Scientist: The target is an acetyltransferase from a marine sediment metagenome, possibly just one domain: MRFKKWKRPKFKKVTGDLYKTKYNWFVTCPENLELGKNTDIGIFTYINARYGVKIGENVQIGSHCSIFSHNTINDIANKVEINRDAKIGSHSILLPGIIIDTRELIKAFSVVYVKDGKRTIKSGSVVY

The starting minibinder is: GNSLDDEFVQLLEDYHAAMADSGGDEARELVERFMREYPDEEIPEDLRQMLEQMLEMAERFRS

The predicted pose of the binder on its target:
Amino acid sequence: MRFKKWKRPKFKKVTGDLYKTKYNWFVTCPENLELGKNTDIGIFTYINARYGVKIGENVQIGSHCSIFSHNTINDIANKVEINRDAKIGSHSILLPGIIIDTRELIKAFSVVYVKDGKRTIKSGSVVY
Amino acid sequence: GNSLDDEFVQLLEDYHAAMADSGGDEARELVERFMREYPDEEIPEDLRQMLEQMLEMAERFRS
């Protein structure tokens, strides 16, 4: 008998374009969210996929993370890609245009953003 | 316009900025103001649970 396989979670509408999964993480525009097999996304994480978010196979994302393909404050919009086997620590923020490399580890409480065309990571004593 | 989901996304952006800049006091006020502007019957239960977790997190990171 074959073992059970990972399935893309069902998205239950919360309001407008905001949806949640039975695992209590949230996504805006889930139609633009690509999830690889065996992804594990922690409780209360929010994904803004309005301009695309791709999450590769076996990616682990902690609890209380925020992944933004759109920053509504400065109206920057760009796809976010998290490549296979990457691990994103809890309470971390990925801003528009970020690419996380295969097997990369982003420590908990990190802010990852693009400045002057370069990816920058800040991890501090103050949660942003 | 300013639908509840758009307002929640704006709150989340402001909340994260506040947590990074000054810690939990400002972030807590942002969430509390949002909850006052939208009476309980207007906020879906699933979203309310997330708002309550944001409040708990802001308390833990008090300035």
């Amino acid at each position: 008998m074959r073992f059970k396989k990972w399935k893309r979670p069902k998205f239950k509408k919360v309001t407008g374009d905001l949806y949640k999964t039975k695992y209590n993480w949230f996504v805006t525009c889930p139609e633009n969210l690509e999830l690889g097999k065996n992804t594990d996304i922690g409780i209360f994480t929010y994904i803004n996929a309005r301009y695309g978010v791709k999450i590769g196979e076996n990616v682990q994302i902690g609890s209380h993370c925020s992944i933004f393909s759109h920053n509504t404050i400065n109206d920057i919009a760009n796809k976010v890609e998290i490549n296979r086997d990457a691990k994103i620590g809890s309470h971390s923020i990925l801003l528009p245009g970020i690419i996380i490399d295969t097997r990369e580890l982003i420590k908990a409480f990190s802010v990852v953003y693009v400045k002057d065309g370069k990816r920058t990571i800040k991890s501090g004593s103050v949660v942003y | 316009g300013n639908s509840l989901d758009d307002e929640f996304v704006q709150l989340l952006e402001d909340y994260h900025a506040a947590m990074a800049d000054s810690g939990g006091d400002e972030a807590r006020e942002l969430v509390e103001r949002f909850m006052r502007e939208y009476p309980d019957e207007e906020i879906p239960e699933d979203l309310r649970q997330m708002l309550e977790q944001m409040l708990e997190m802001a308390e833990r990171f008090r300035s």

Where does it sit?

Colleague: Its first and third helices lie across target strands and loops, meeting aromatic residues such as F26, F44, Y46 and F68, with T15 and K20 toward one edge. Every structure and outcome here comes from computation rather than experiment.

Scientist: Is the first mutation, L4A, tolerated without loss of affinity?

Colleague: No, predicted affinity falls. L4, in helix 1, packs against target T15, and the variant has no reliable placement. Alanine may be too short to preserve that contact.

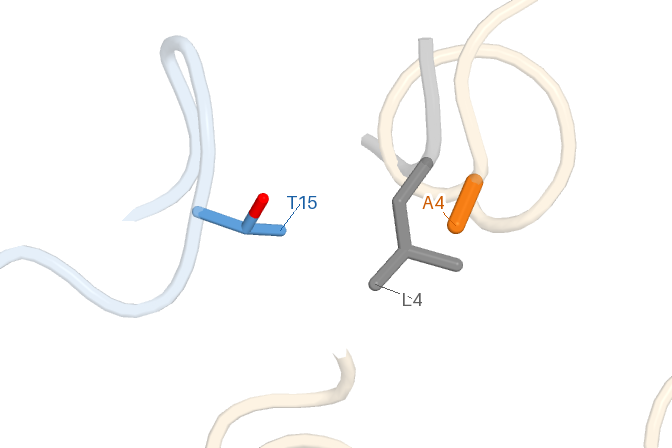
L4A laid onto the earlier design's pose near T15, with the old side chain gray, the new one orange and target residues blue. Here and below, any dashes link polar atoms that lie close in one sampled model; the text follows the consensus of the predictions, so the two can differ.

Scientist: Does L4F tighten or loosen the modelled complex?

Colleague: It loosens it, again leaving the placement uncertain. With smaller and larger replacements both losing, leucine's shape seems to suit target T15. We keep the starting design.

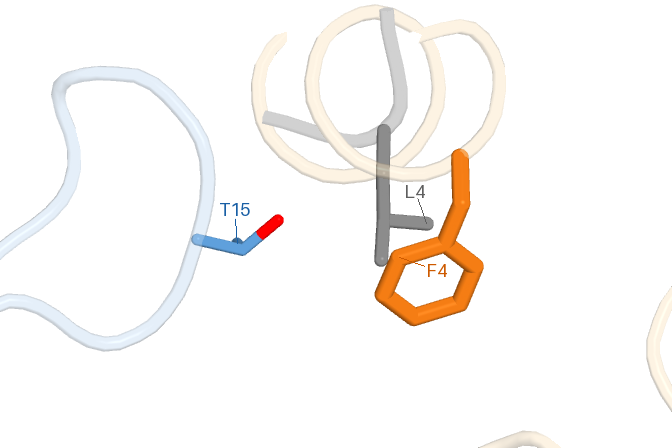
L4F beside target T15.

Scientist: Is D14R predicted to improve on it?

Colleague: Yes, and it becomes the working design. Either side chain at this helix 1 position only grazes target I73, and binder Q10 loses its hydrogen bond to target T72. The contacts don't explain the gain.

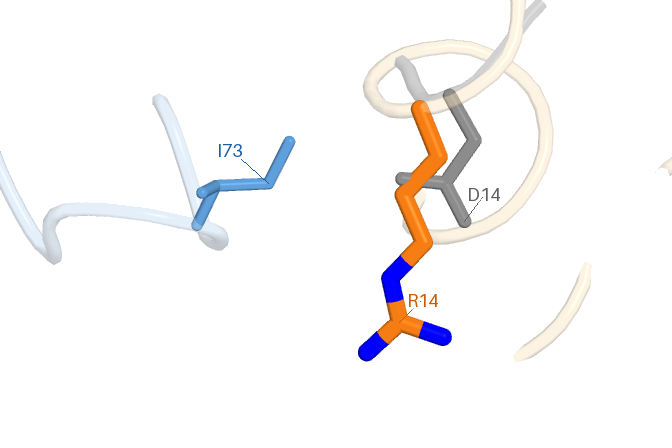
D14R beside target I73.

Scientist: Is P44K likely to reinforce the interaction?

Colleague: No, it likely undermines it badly. P44, in the loop before helix 3, rests against target V14. With lysine, no convincing complex emerges.

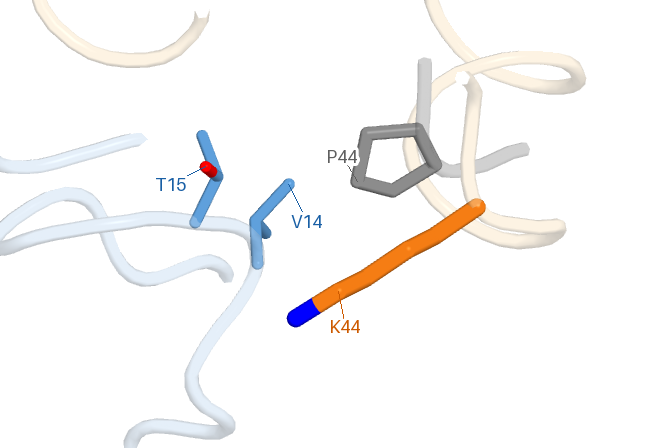
P44K with target V14 and T15.

Scientist: Is D5G worth synthesizing for tighter binding?

Colleague: No, it is predicted to bind far worse. D5, in helix 1, packs against target T15 and G16 and hydrogen-bonds to the backbone of target D17, despite their like charges. The variant's position is unresolved. Glycine has no side chain for those contacts and may also weaken the helix.

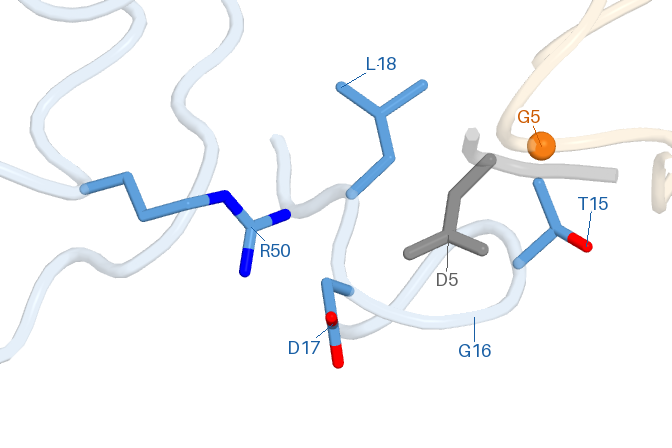
D5G with target T15, G16, D17, L18 and R50.

Scientist: Is P44A tolerated?

Colleague: No, predicted affinity drops sharply, with no dependable pose. Since small, neutral alanine loses as lysine does, the likely cause is removing proline, whose ring both meets target V14 and restrains the binder's loop.

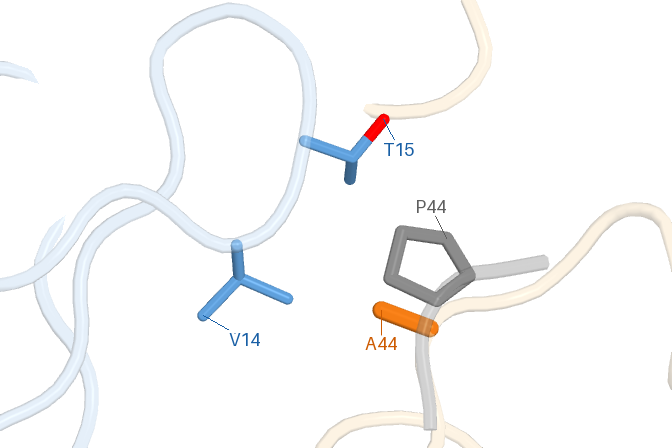
P44A with target V14 and T15.

Scientist: What does D46E do to the modelled complex?

Colleague: It loosens it. D46, in helix 3 of the working design, forms salt bridges with target K12 and K20 and packs against V14 and K20. Glutamate touches K20 and F26, but the bridges disappear. Elsewhere, binder V9 gains packing on target Y46, while binder L12 loses target F68. The charge is unchanged, so the extra length probably misplaces the carboxylate.

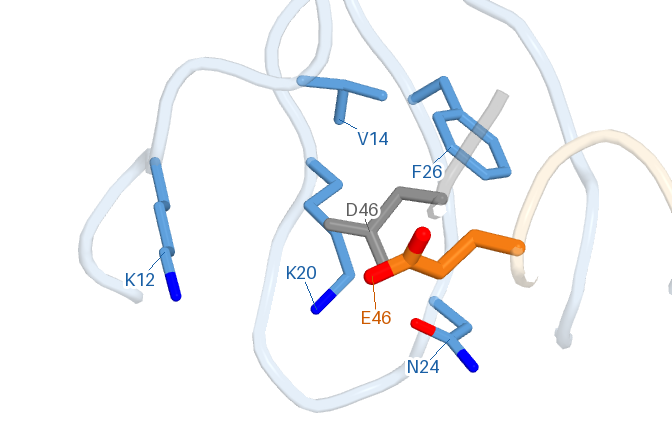
D46E with target K12, V14, K20, N24 and F26.

Scientist: Is F61L a predicted improvement on the working design?

Colleague: No, a step backward. F61, late in helix 3, packs against target V126, whereas leucine meets V127. A broad aromatic ring may cover this end of the site better.

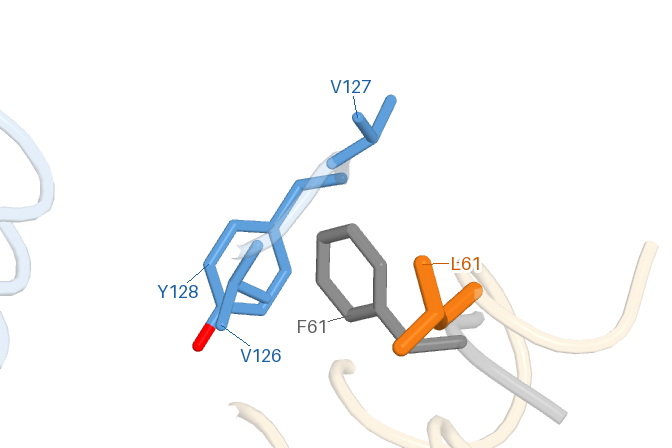
F61L with target V126, V127 and Y128.

Scientist: Is M50Q likely to strengthen the interaction?

Colleague: No, it likely weakens it greatly. M50, in helix 3, lies against target F26 and F44, and the variant cannot be placed with confidence. Glutamine is similar in size, but these rings presumably offer its polar amide little in exchange for leaving water.

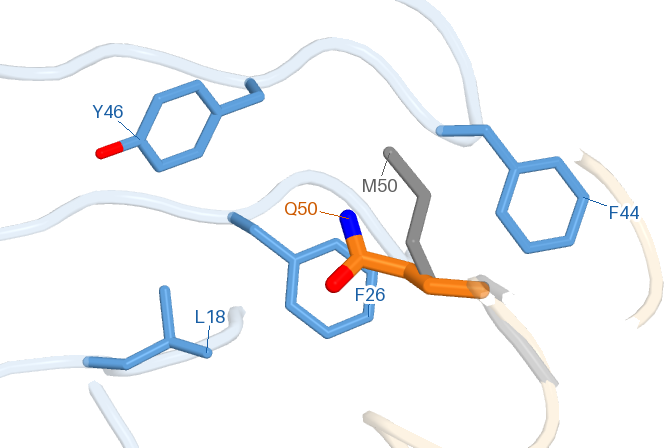
M50Q laid onto the earlier design's pose, with target L18, F26, F44 and Y46.

Scientist: Would Q49E be worth making?

Colleague: Yes, it is predicted to bind better and joins D14R in the working design. Q49, in helix 3, has no consistent target contact, and glutamate only brushes target N24 and F44. Negative charge may suit the lysine-rich target, but no new salt bridge appears to confirm that.

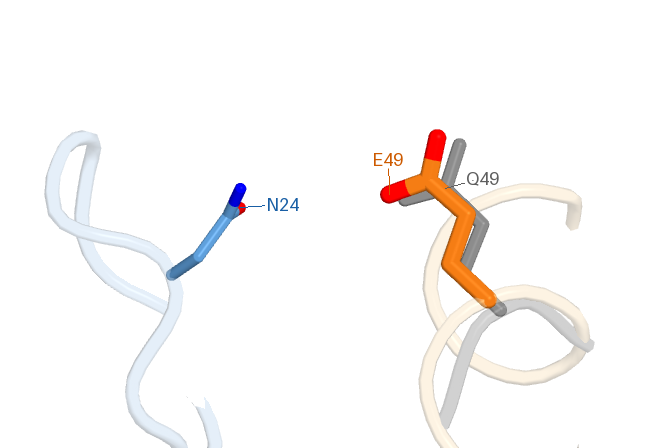
Q49E beside target N24.

Scientist: Is M19L tolerated without losing affinity?

Colleague: No, predicted affinity declines. Although this helix 1 methionine meets target Y128 in the starting design, it has no lasting target contact in the working design, and neither does leucine. The contacts leave this loss unexplained.

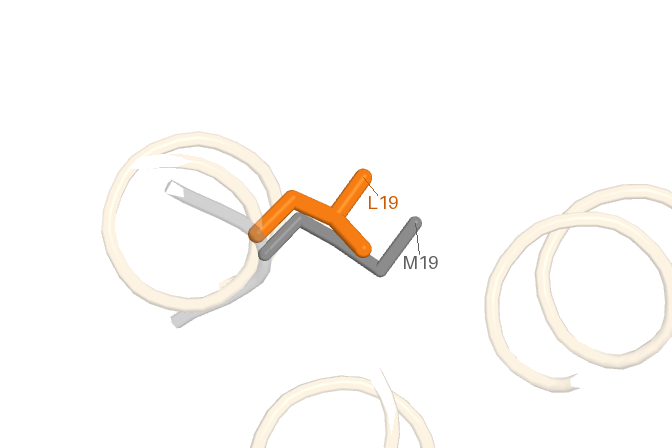
M19L, with no target residue close enough to be drawn.

Scientist: Does L47E make the modelled complex tighter or looser?

Colleague: Much looser, with no trustworthy pose. L47, in helix 3, only skims target V14 and L18. A charge may be costly beside those nonpolar residues, or leucine may support the binder's own fold.

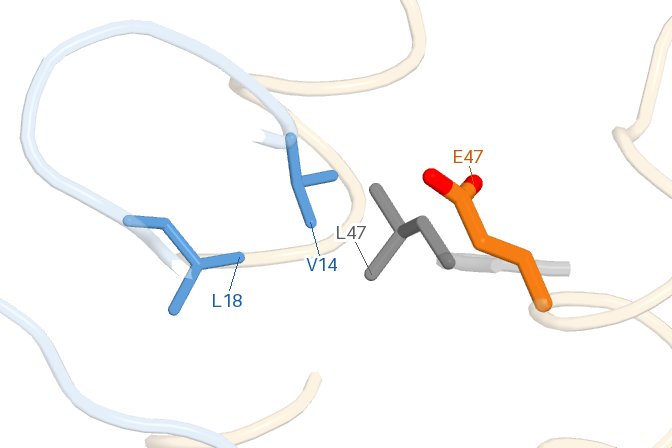
L47E with target V14 and L18.

Scientist: Is D5Y predicted to beat the working design?

Colleague: No, it is a large step backward, and its placement is unclear. Tyrosine, like glycine, removes the aspartate that hydrogen-bonds to the target's D17 backbone. Both results suggest that this loop wants a short side chain able to make that bond.

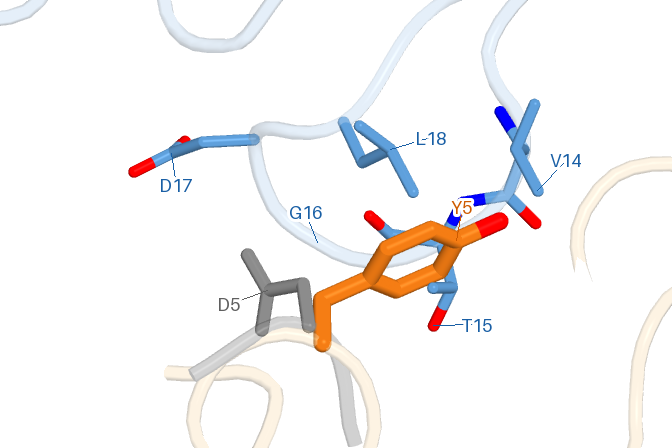
D5Y laid onto the earlier design's pose, with target V14, T15, G16, D17 and L18.

Scientist: Is the interaction likely to be reinforced by M57L?

Colleague: No, likely undermined. M57, in helix 3, packs against target H64 and H91, while leucine retains only H91. Methionine's longer, flexible chain probably spans the histidines better.

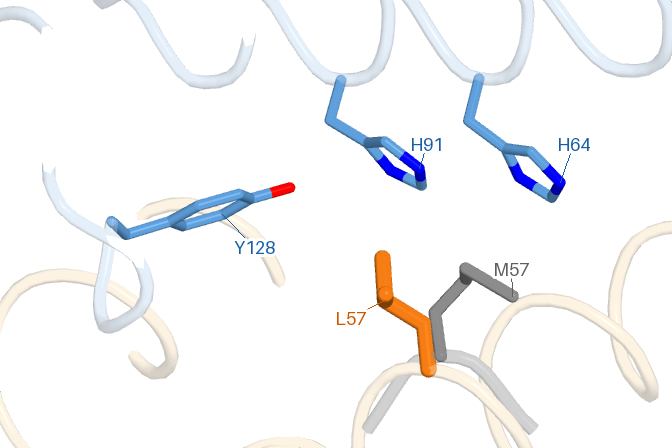
M57L with target H64, H91 and Y128.

Scientist: Is M50F worth synthesizing if I want tighter binding?

Colleague: Yes, predicted binding improves, and the working design takes it on. Phenylalanine keeps methionine's contacts with target F26 and F44 and adds Y46. Binder F61 also gains packing against target Y128. Together with the glutamine result, this suggests that the aromatic patch favors a large, nonpolar partner.

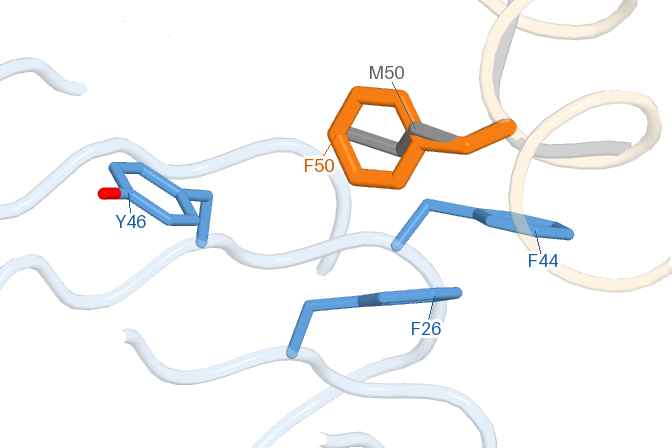
M50F with target F26, F44 and Y46.

Scientist: Is V9E tolerated?

Colleague: No, predicted affinity falls. V9, in helix 1, lightly touches target T28, Y46, N48 and T72. Glutamate hydrogen-bonds to N48 and packs against R50, forming a salt bridge with it, and binder D5 also pairs with target R50. The new contacts don't explain the loss, though the cost of pulling a carboxylate out of water may outweigh them.

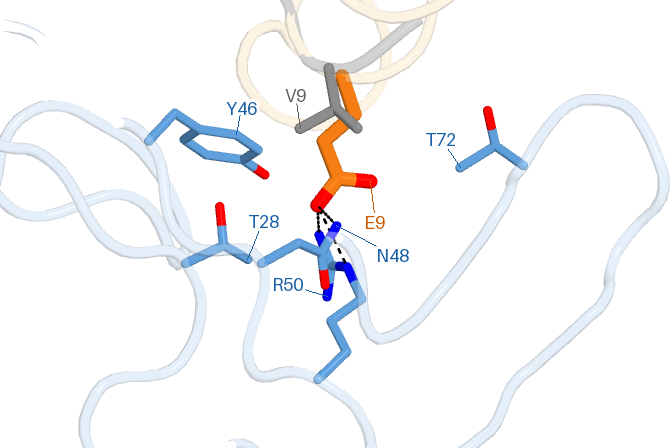
V9E with target T28, Y46, N48, R50 and T72.

Scientist: That ends the trials. Which design is best overall?

Colleague: The one combining D14R, Q49E and M50F. It is predicted to bind far better than the start, with a confidently modelled interface: GNSLDDEFVQLLERYHAAMADSGGDEARELVERFMREYPDEEIPEDLREFLEQMLEMAERFRS

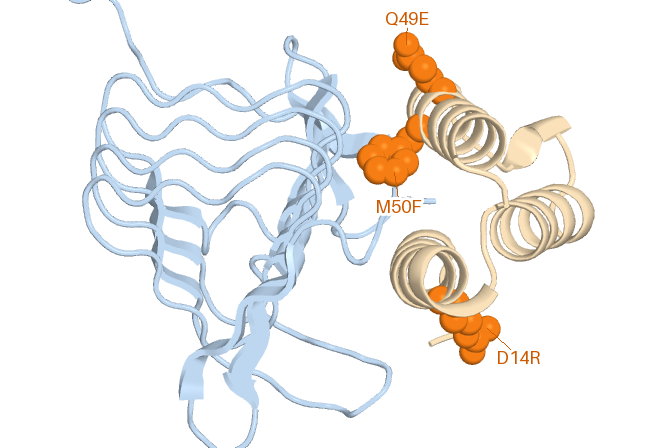
The whole final complex, with the target pale blue, the binder pale orange and side chains that differ from the start as orange spheres.

Scientist: So what does this target want from a binder?

Colleague: The predictions favor nonpolar side chains shaped to each patch: phenylalanine at binder position 50 against target F26, F44 and Y46, methionine at 57 across H64 and H91, and phenylalanine at 61 by F109 and Y128. Near target V14, T15 and L18, they favor keeping the binder's L4, P44 and L47.

The preferred polar anchors are short aspartates, with binder D5 at the target's D17 backbone and binder D46 between target K12 and K20. At the margins, arginine at binder 14 and glutamate at 49 are favored for less clear reasons.

Helix 1 also contributes positions that no trial varies. Its F8 and L12 cover target L18, Y46 and F68, its E13 hydrogen-bonds to target T72, its H16 does so to target S66, and its D6 pairs with target R50.

The predictions argue against glutamine at binder 50, glutamate at 9 or 47, and assuming that swaps such as D46E, M19L or M57L are harmless. Here, even a new salt bridge can accompany weaker predicted binding.